# Two helices and a tail: a minibinder against a bacterial cupin

The surface that this binder covered was a mixture of loops and strands, with aromatic, aliphatic and charged side chains close together. It belonged to a bacterial ChrR-like protein with a cupin domain. The binder, 80 residues long, met it with helices 2 and 3 and a C-terminal tail.

Target sequence: MEKPATERAKRVPGPGDLSRHTGGKNRSVLNIYATPMAPYDMDGPLQEDMSLIELSYDREKAQGAYLIRMQPGAQTVAHEHRFREEFLILEGELIESDGTVLKPGDYIVYEAGTYHNSRTEKGCLLLGIDWNFQK

Starting binder: PLDALSEEQRRAIIRAAQESLDAVQELWRELRRSGSSPEEFEDFIYLFRIAKYLREHGIEITEENVAEVAELVPPFNDRV

Predicted complex (target, then binder):
Amino acid sequence: MEKPATERAKRVPGPGDLSRHTGGKNRSVLNIYATPMAPYDMDGPLQEDMSLIELSYDREKAQGAYLIRMQPGAQTVAHEHRFREEFLILEGELIESDGTVLKPGDYIVYEAGTYHNSRTEKGCLLLGIDWNFQK
Amino acid sequence: PLDALSEEQRRAIIRAAQESLDAVQELWRELRRSGSSPEEFEDFIYLFRIAKYLREHGIEITEENVAEVAELVPPFNDRV
Repeated sequence: MEKPATERAKRVPGPGDLSRHTGGKNRSVLNIYATPMAPYDMDGPLQEDMSLIELSYDREKAQGAYLIRMQPGAQTVAHEHRFREEFLILEGELIESDGTVLKPGDYIVYEAGTYHNSRTEKGCLLLGIDWNFQK
Repeated sequence: PLDALSEEQRRAIIRAAQESLDAVQELWRELRRSGSSPEEFEDFIYLFRIAKYLREHGIEITEENVAEVAELVPPFNDRV
């Protein structure tokens, strides 16, 4: 005895097996606007006009993502990049040592071995990423 | 090494570090206000890290010991 074809419901794709979804394990979620920033020190003297959130940054490996706020008038110490370093400007402005002015939405990539400093007159919020390709 | 700092500056930093890292931090604030050269800032940071290492290991902070530790502490590390 055959079953009527109308008894075979059409399936719509869903989220799959929910028991396999990670949820909160081995994952973190952070809101940059609700997270207090720490003073910028990087094992040296405190730079009081700068602050950071070490999003995924690992100080021992010198890699990952971080958020930096620079107060008006702040300037980084000139330095060489050991690794590729990338910035997305979120707020304000960043003035590079060659005179280039970066504005919100600008993304810059420094390859390893490059040397610069950055400053801001009216303040800056940036997302930075260091890429340590050495094993 | 530490050539961007004058002998007077190095001695002042070493004397401050013998007292406390907070005393060195106050010298850093003064340097930042003066608008010193990038090379002076780099050398200050390097000397600060050496002094921190010596204090953490209970080693007397002297110019001789600073020179001996310099090979173990990178001149400028992990600042973005």

All structures and mutation effects here came from computation, and none was measured in an experiment. Each variant was made from the best binder so far, the working design, and compared with it. Mutated positions always refer to the binder.

## The helices and the tail

Q to I at position 25 was predicted to be strongly unfavorable for binding. In helix 2, the glutamine had rested against the target's P45 and L46 and made a hydrogen bond to the L46 backbone. An isoleucine side chain cannot form that bond, a plausible cause of the drop, although the variant could not be placed reliably on the target.

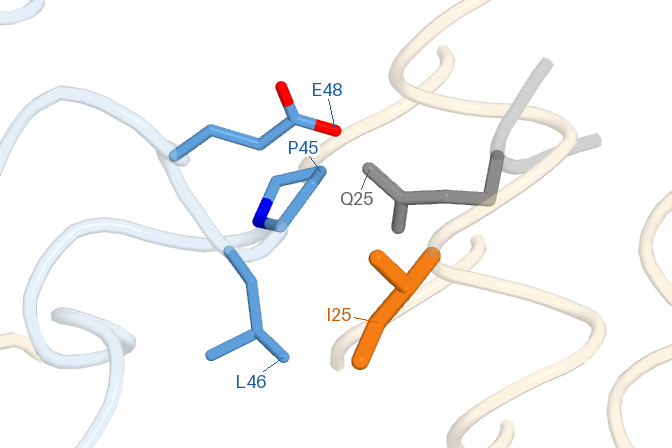
Q to I at position 25 beside target P45, L46 and E48, with the old side chain in gray, the new one in orange and the target's residues in blue. Here and below, any dashes link polar atoms that lie close in one sampled model; only those that persist from model to model count as bonds in the text.

As for V to G at position 80, the binder ended up with far weaker predicted binding. This last residue of the tail had leaned on Y66 and I68 in a target strand. Glycine left no side chain to cover them and probably loosened the tail, and no dependable binding arrangement emerged.

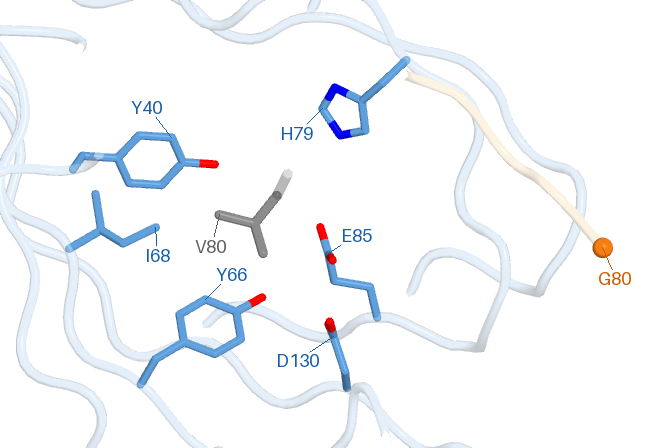
V to G at position 80, laid onto the earlier design's pose, with target residues including Y66 and I68.

Following I to S at position 45, the target was expected to be bound about as well as by the working design. The isoleucine in helix 3 had touched target P45 and V77, whereas serine made a hydrogen bond to the backbone of target D43. The polar contact may have offset the lost packing, though contacts shifted elsewhere too. Isoleucine stayed.

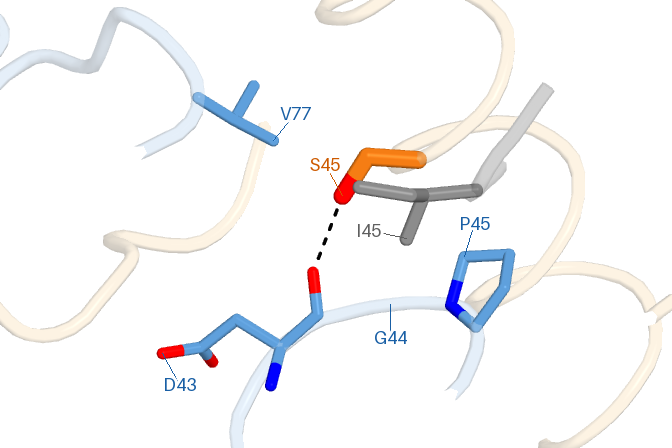
I to S at position 45, with target D43, G44, P45 and V77.

F to I at position 48 probably left the binder holding the target far less tightly, according to the prediction. The helix 3 ring had lain across target G44 and P45. Glycine exposes its backbone and proline pairs well with aromatic faces, so a branched side chain may have been a poor substitute. The variant's own placement was too uncertain to check this.

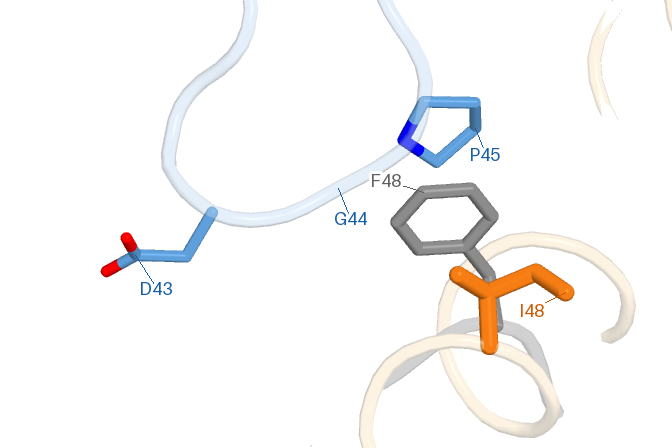
F to I at position 48, laid onto the earlier design's pose, with target D43, G44 and P45.

In silico, F to M at position 76 did not appreciably alter affinity. This tail phenylalanine had no consistent partner on the target, and methionine only grazed target R82. There was apparently little to lose or gain in the exchange, and it was not kept.

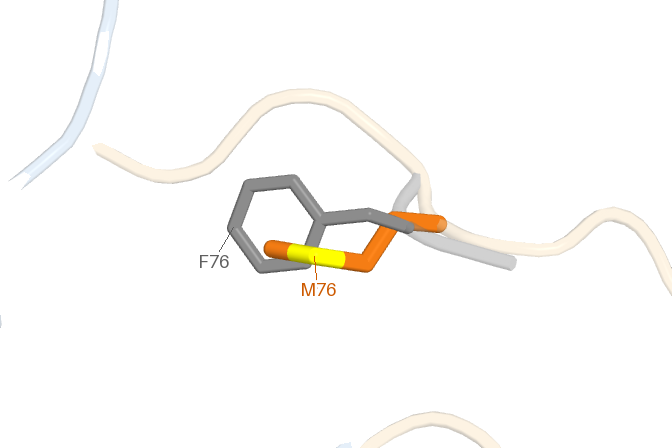
F to M at position 76, with the old binder laid onto the new pose and no target residue near enough to draw.

Q to E at position 25, together with D to H at position 78, was computed to be strongly unfavorable. Glutamate has nearly the shape of glutamine but cannot donate its hydrogen bond to the backbone of target L46. The tail aspartate had only brushed target M42 and R82. Suspicion therefore fell on position 25, but with two mutations and no trustworthy complex, the cause stayed open.

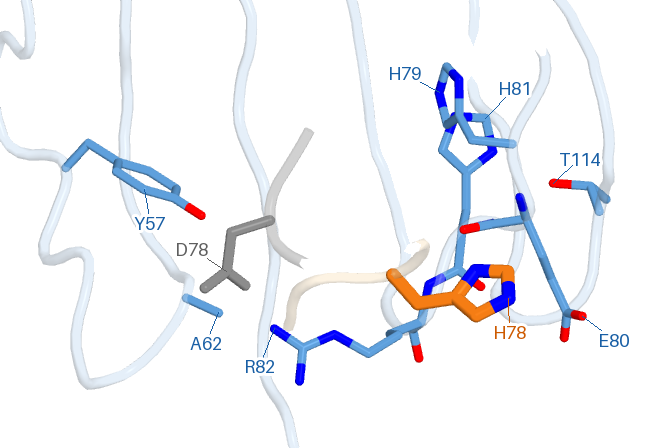
D to H at position 78, laid onto the earlier design's pose, with target residues including H79, E80 and R82.

With V to Q at position 80, the binder ended up binding far worse in the model. The variant found no convincing position on the target. Glutamine put a polar amide where valine had met target Y66 and I68, so, taken with glycine, it suggested that this site needed nonpolar bulk.

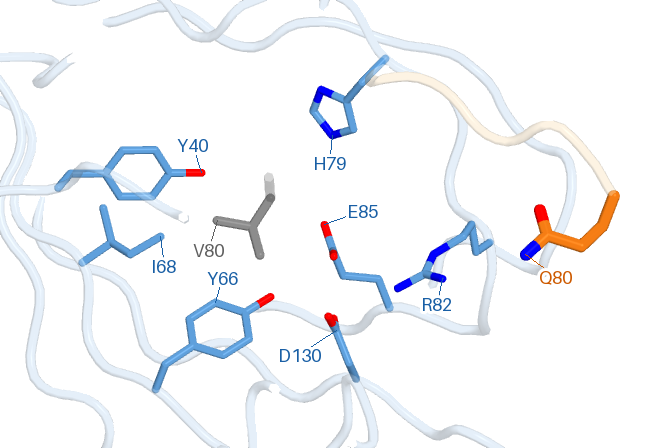
V to Q at position 80, laid onto the earlier design's pose, with target residues including Y66, I68 and E85.

After K to R at position 52, the target was predicted to be bound about as well as before. Both helix 3 side chains formed a salt bridge with target D43, and arginine added a hydrogen bond to its backbone. Either positive group seemed to serve, and the starting binder remained the working design.

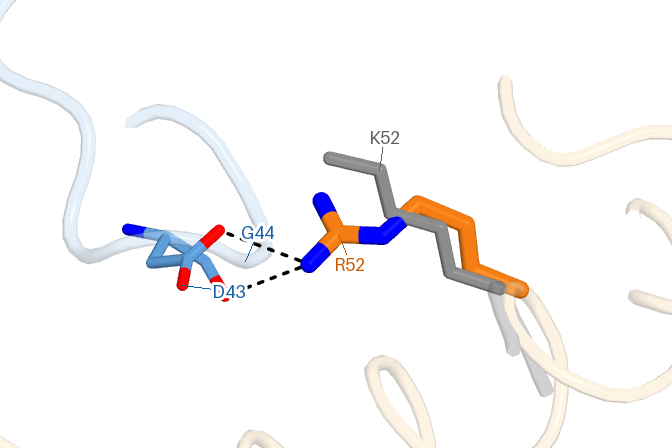
K to R at position 52, with target D43 and G44.

## The tip of the tail and the target's strands

V to L at position 80 probably tightened binding, by the computed comparison. Where valine had touched target Y66 and I68, leucine reached I68, M70, T76, F87 and L126. Its backbone also made hydrogen bonds to target Y66, H79, E85 and H116. The longer side chain appeared to help seat this version of the tail in a largely hydrophobic pocket, and it was carried forward.

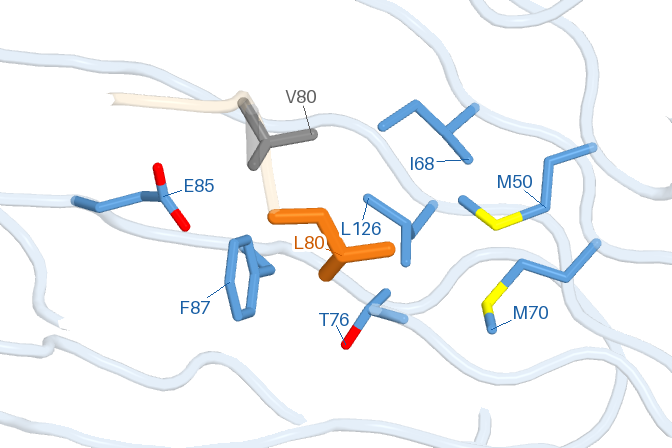
V to L at position 80, with target residues including I68, M70, T76, F87 and L126.

In silico, R to L at position 79 raised affinity. In the working design, arginine had touched target Y57 and Y66, bonded to the D41 backbone and formed a salt bridge with E54, but it also sat near the target's positive R59. Leucine kept a backbone hydrogen bond to target Y40 and nestled among Y40, M42, L52, Y57 and Y66. Nonpolar packing and relief from repulsion likely outweighed the lost polar contacts. This mutation was kept as well.

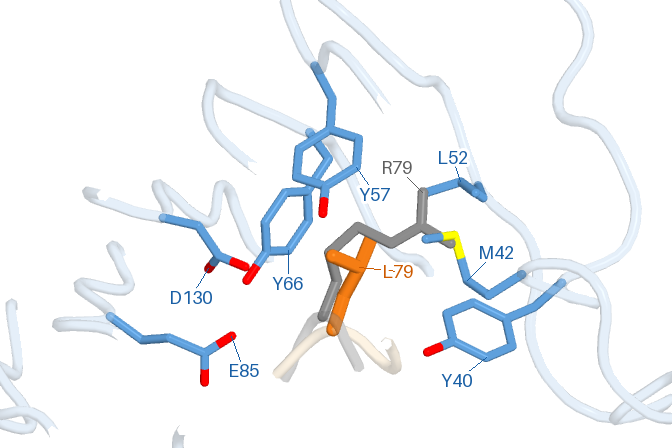
R to L at position 79, with target residues including Y40, M42, L52, Y57 and Y66.

## Helix 3 against the target's loops

F to Q at position 41, combined with I to V at position 45, was predicted to be favorable. Glutamine gave up most of the phenylalanine's contact with target V77. Valine touched both target P45 and V77, whereas isoleucine had by then touched only P45, and binder E42 gained a hydrogen bond and packing with target Y115. Neither mutation could be credited alone, and both entered the working design.

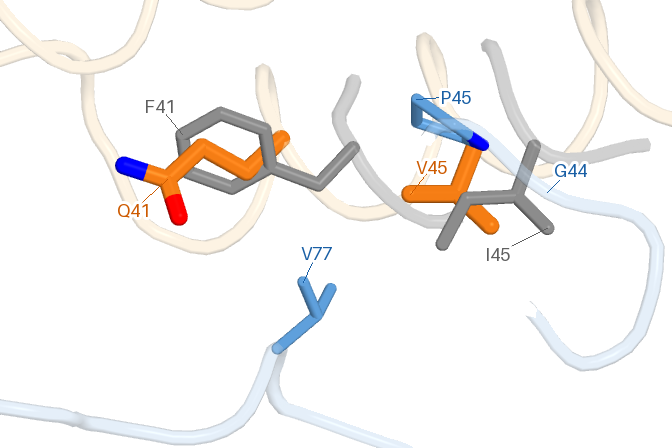
F to Q at position 41 and I to V at position 45, with target G44, P45 and V77.

As for F to W at position 44, the binder ended up with weaker modelled binding. Both rings lay against target P45, so the larger one gained no new partner, while binder K52 lost its packing against target D43. The extra bulk may have nudged the helix, but the contacts gave no clear explanation.

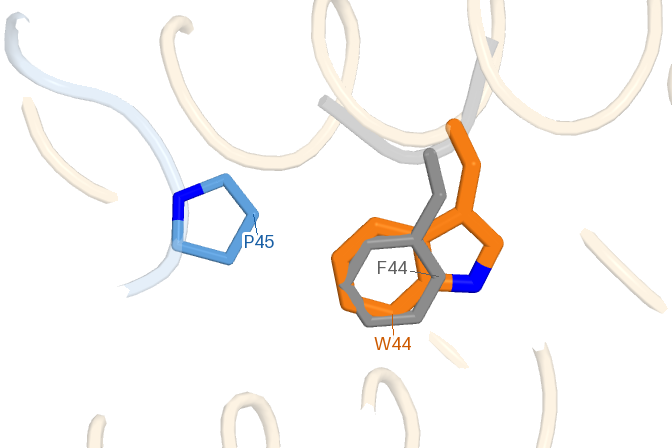
F to W at position 44, with target P45.

## Along the tail

Following N to R at position 77 and L to V at position 80, the target was expected to be bound about as well as by the working design. Arginine traded a hydrogen bond to target R82 for a salt bridge with D43, while approaching the like charge of R59. Valine retained leucine's contacts with target I68, T76, F87 and L126, though the backbone bond to H79 disappeared. Valine could evidently occupy the pocket in this setting, but the two effects may have cancelled. The pair was not adopted.

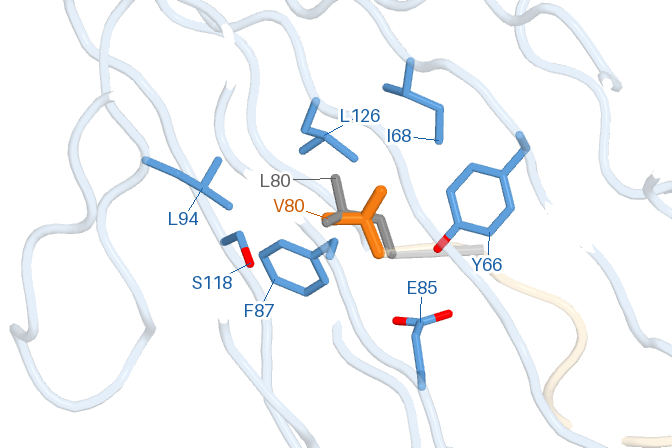
L to V at position 80, with target residues including I68, F87 and L126.

F to S at position 76 probably left the binder gripping more tightly, as modelled. Phenylalanine had only skimmed target R82, and serine made similarly faint contact with H79 and R82. Nearby, binder N77 gained contact with target M42, and binder D78 a hydrogen bond to target Y40, although helix 3 lost some contacts. Since methionine had changed little earlier, a small polar residue may have let the tail settle better. Serine joined the working design.

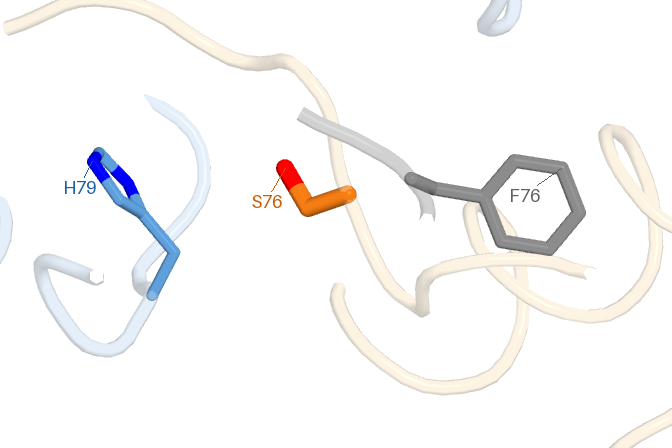
F to S at position 76, with the old binder laid onto the new pose, beside target H79.

In silico, L to F at position 79 lowered affinity sharply. The ring kept most of leucine's partners but exchanged target M42 for I68. Binder N77 and D78 lost their contacts with target M42 and Y40, respectively, and binder R32 lost its bond to the backbone of target Q75. The larger, more rigid side chain may have fitted only by displacing its neighbors.

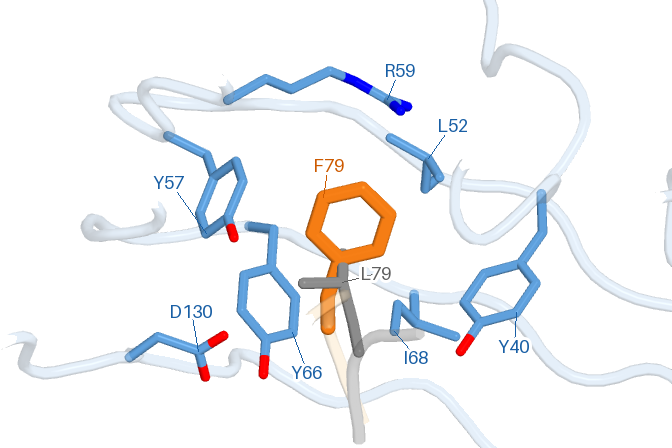
L to F at position 79, with target residues including Y40, L52, Y57, Y66 and I68.

S to D at position 76, with L to N at position 79, was predicted to be very unfavorable. Aspartate, like serine, made only glancing contacts, now with target E80 and R82. Asparagine lost leucine's hydrophobic packing and its backbone bond to target Y40. Vacating that site was the likelier cause, though the added charge could also have contributed.

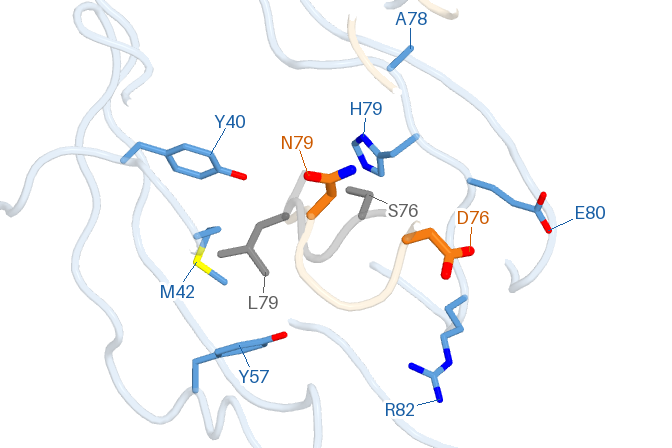
S to D at position 76 and L to N at position 79, with target residues including Y40, H79, E80 and R82.

## Charged side chains facing the target's loops

With R to H at position 32, the binder ended up binding worse in the prediction. From helix 2, arginine had made hydrogen bonds to target Q47 and the backbone of Q75. Histidine scarcely reached Q75 and was presumably too short to replace them.

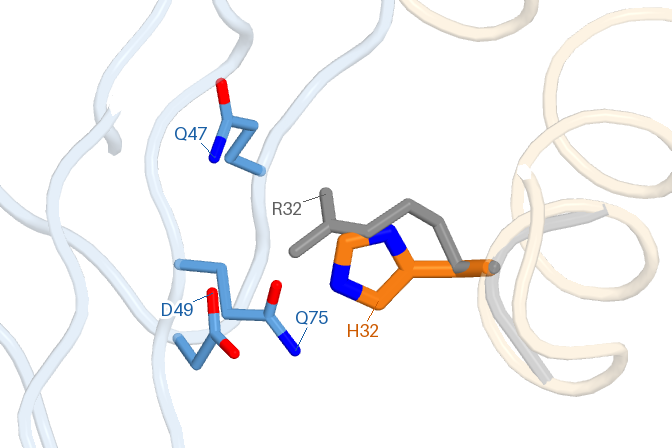
R to H at position 32, with target Q47, D49 and Q75.

After R to H at position 49, the target was expected to be bound less well than by the working design. The helix 3 arginine had only lightly touched target M42, D43 and G44. Histidine settled against D43, while binder L79 lost contact with target L52. Losing positive charge near an acidic loop may have mattered, but the local contacts did not explain the decline.

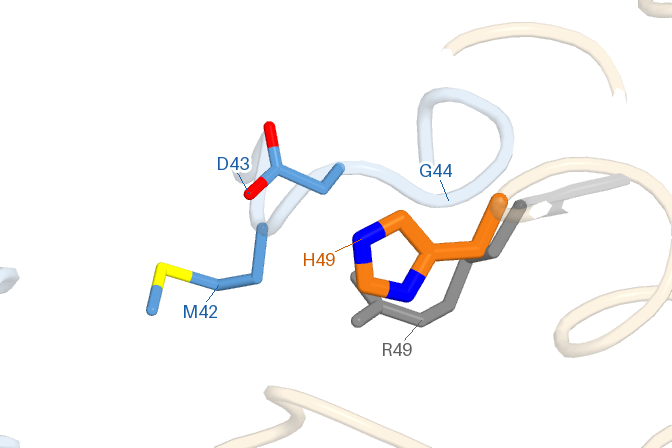
R to H at position 49, with target M42, D43 and G44.

D to L at position 78 probably left binding about as tight as before, by calculation. The tail aspartate had made a hydrogen bond to target Y40 and rested against H79, while leucine offered nonpolar contact with Y40, V77 and H79. The trade appeared even, and aspartate stayed.

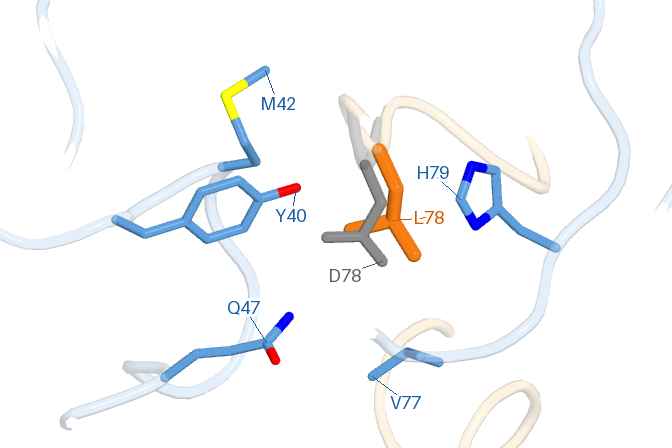
D to L at position 78, with target residues including Y40, V77 and H79.

## The whole interface

The best design overall carried F to Q at position 41, I to V at position 45, F to S at position 76, R to L at position 79 and V to L at position 80. It was predicted to bind far better than the starting binder, and its interface was modelled with confidence.

Final binder: PLDALSEEQRRAIIRAAQESLDAVQELWRELRRSGSSPEEQEDFVYLFRIAKYLREHGIEITEENVAEVAELVPPSNDLL

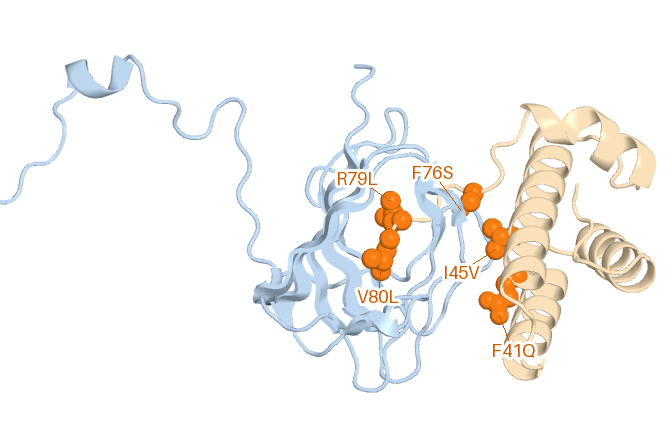
The final complex, with the target in pale blue, the binder in pale orange and the side chains that differ from the start as orange spheres.

The predictions favored a tail ending in aliphatic side chains. Leucine suited binder position 79, among the target's Y40, M42, L52, Y57 and Y66, better than arginine and far better than phenylalanine. Position 80 favored leucine against target I68, F87 and L126. Valine held up there in one paired variant, while glycine and glutamine were residues to avoid. Small, polar serine was preferred at position 76, and position 78 accepted aspartate or leucine.

On the helices, the predictions favored covering the target's P45 with binder W28, F44, V45 and F48, though W28 was never varied. Position 45 was tolerant, but enlarging the ring at 44 was costly, and replacing the ring at 48 with isoleucine much more so. Around that patch, the favored binder kept glutamine at 25 to bond with the target's backbone, arginines rather than histidines at 32 and 49, and a positive side chain at 52 facing the target's D43.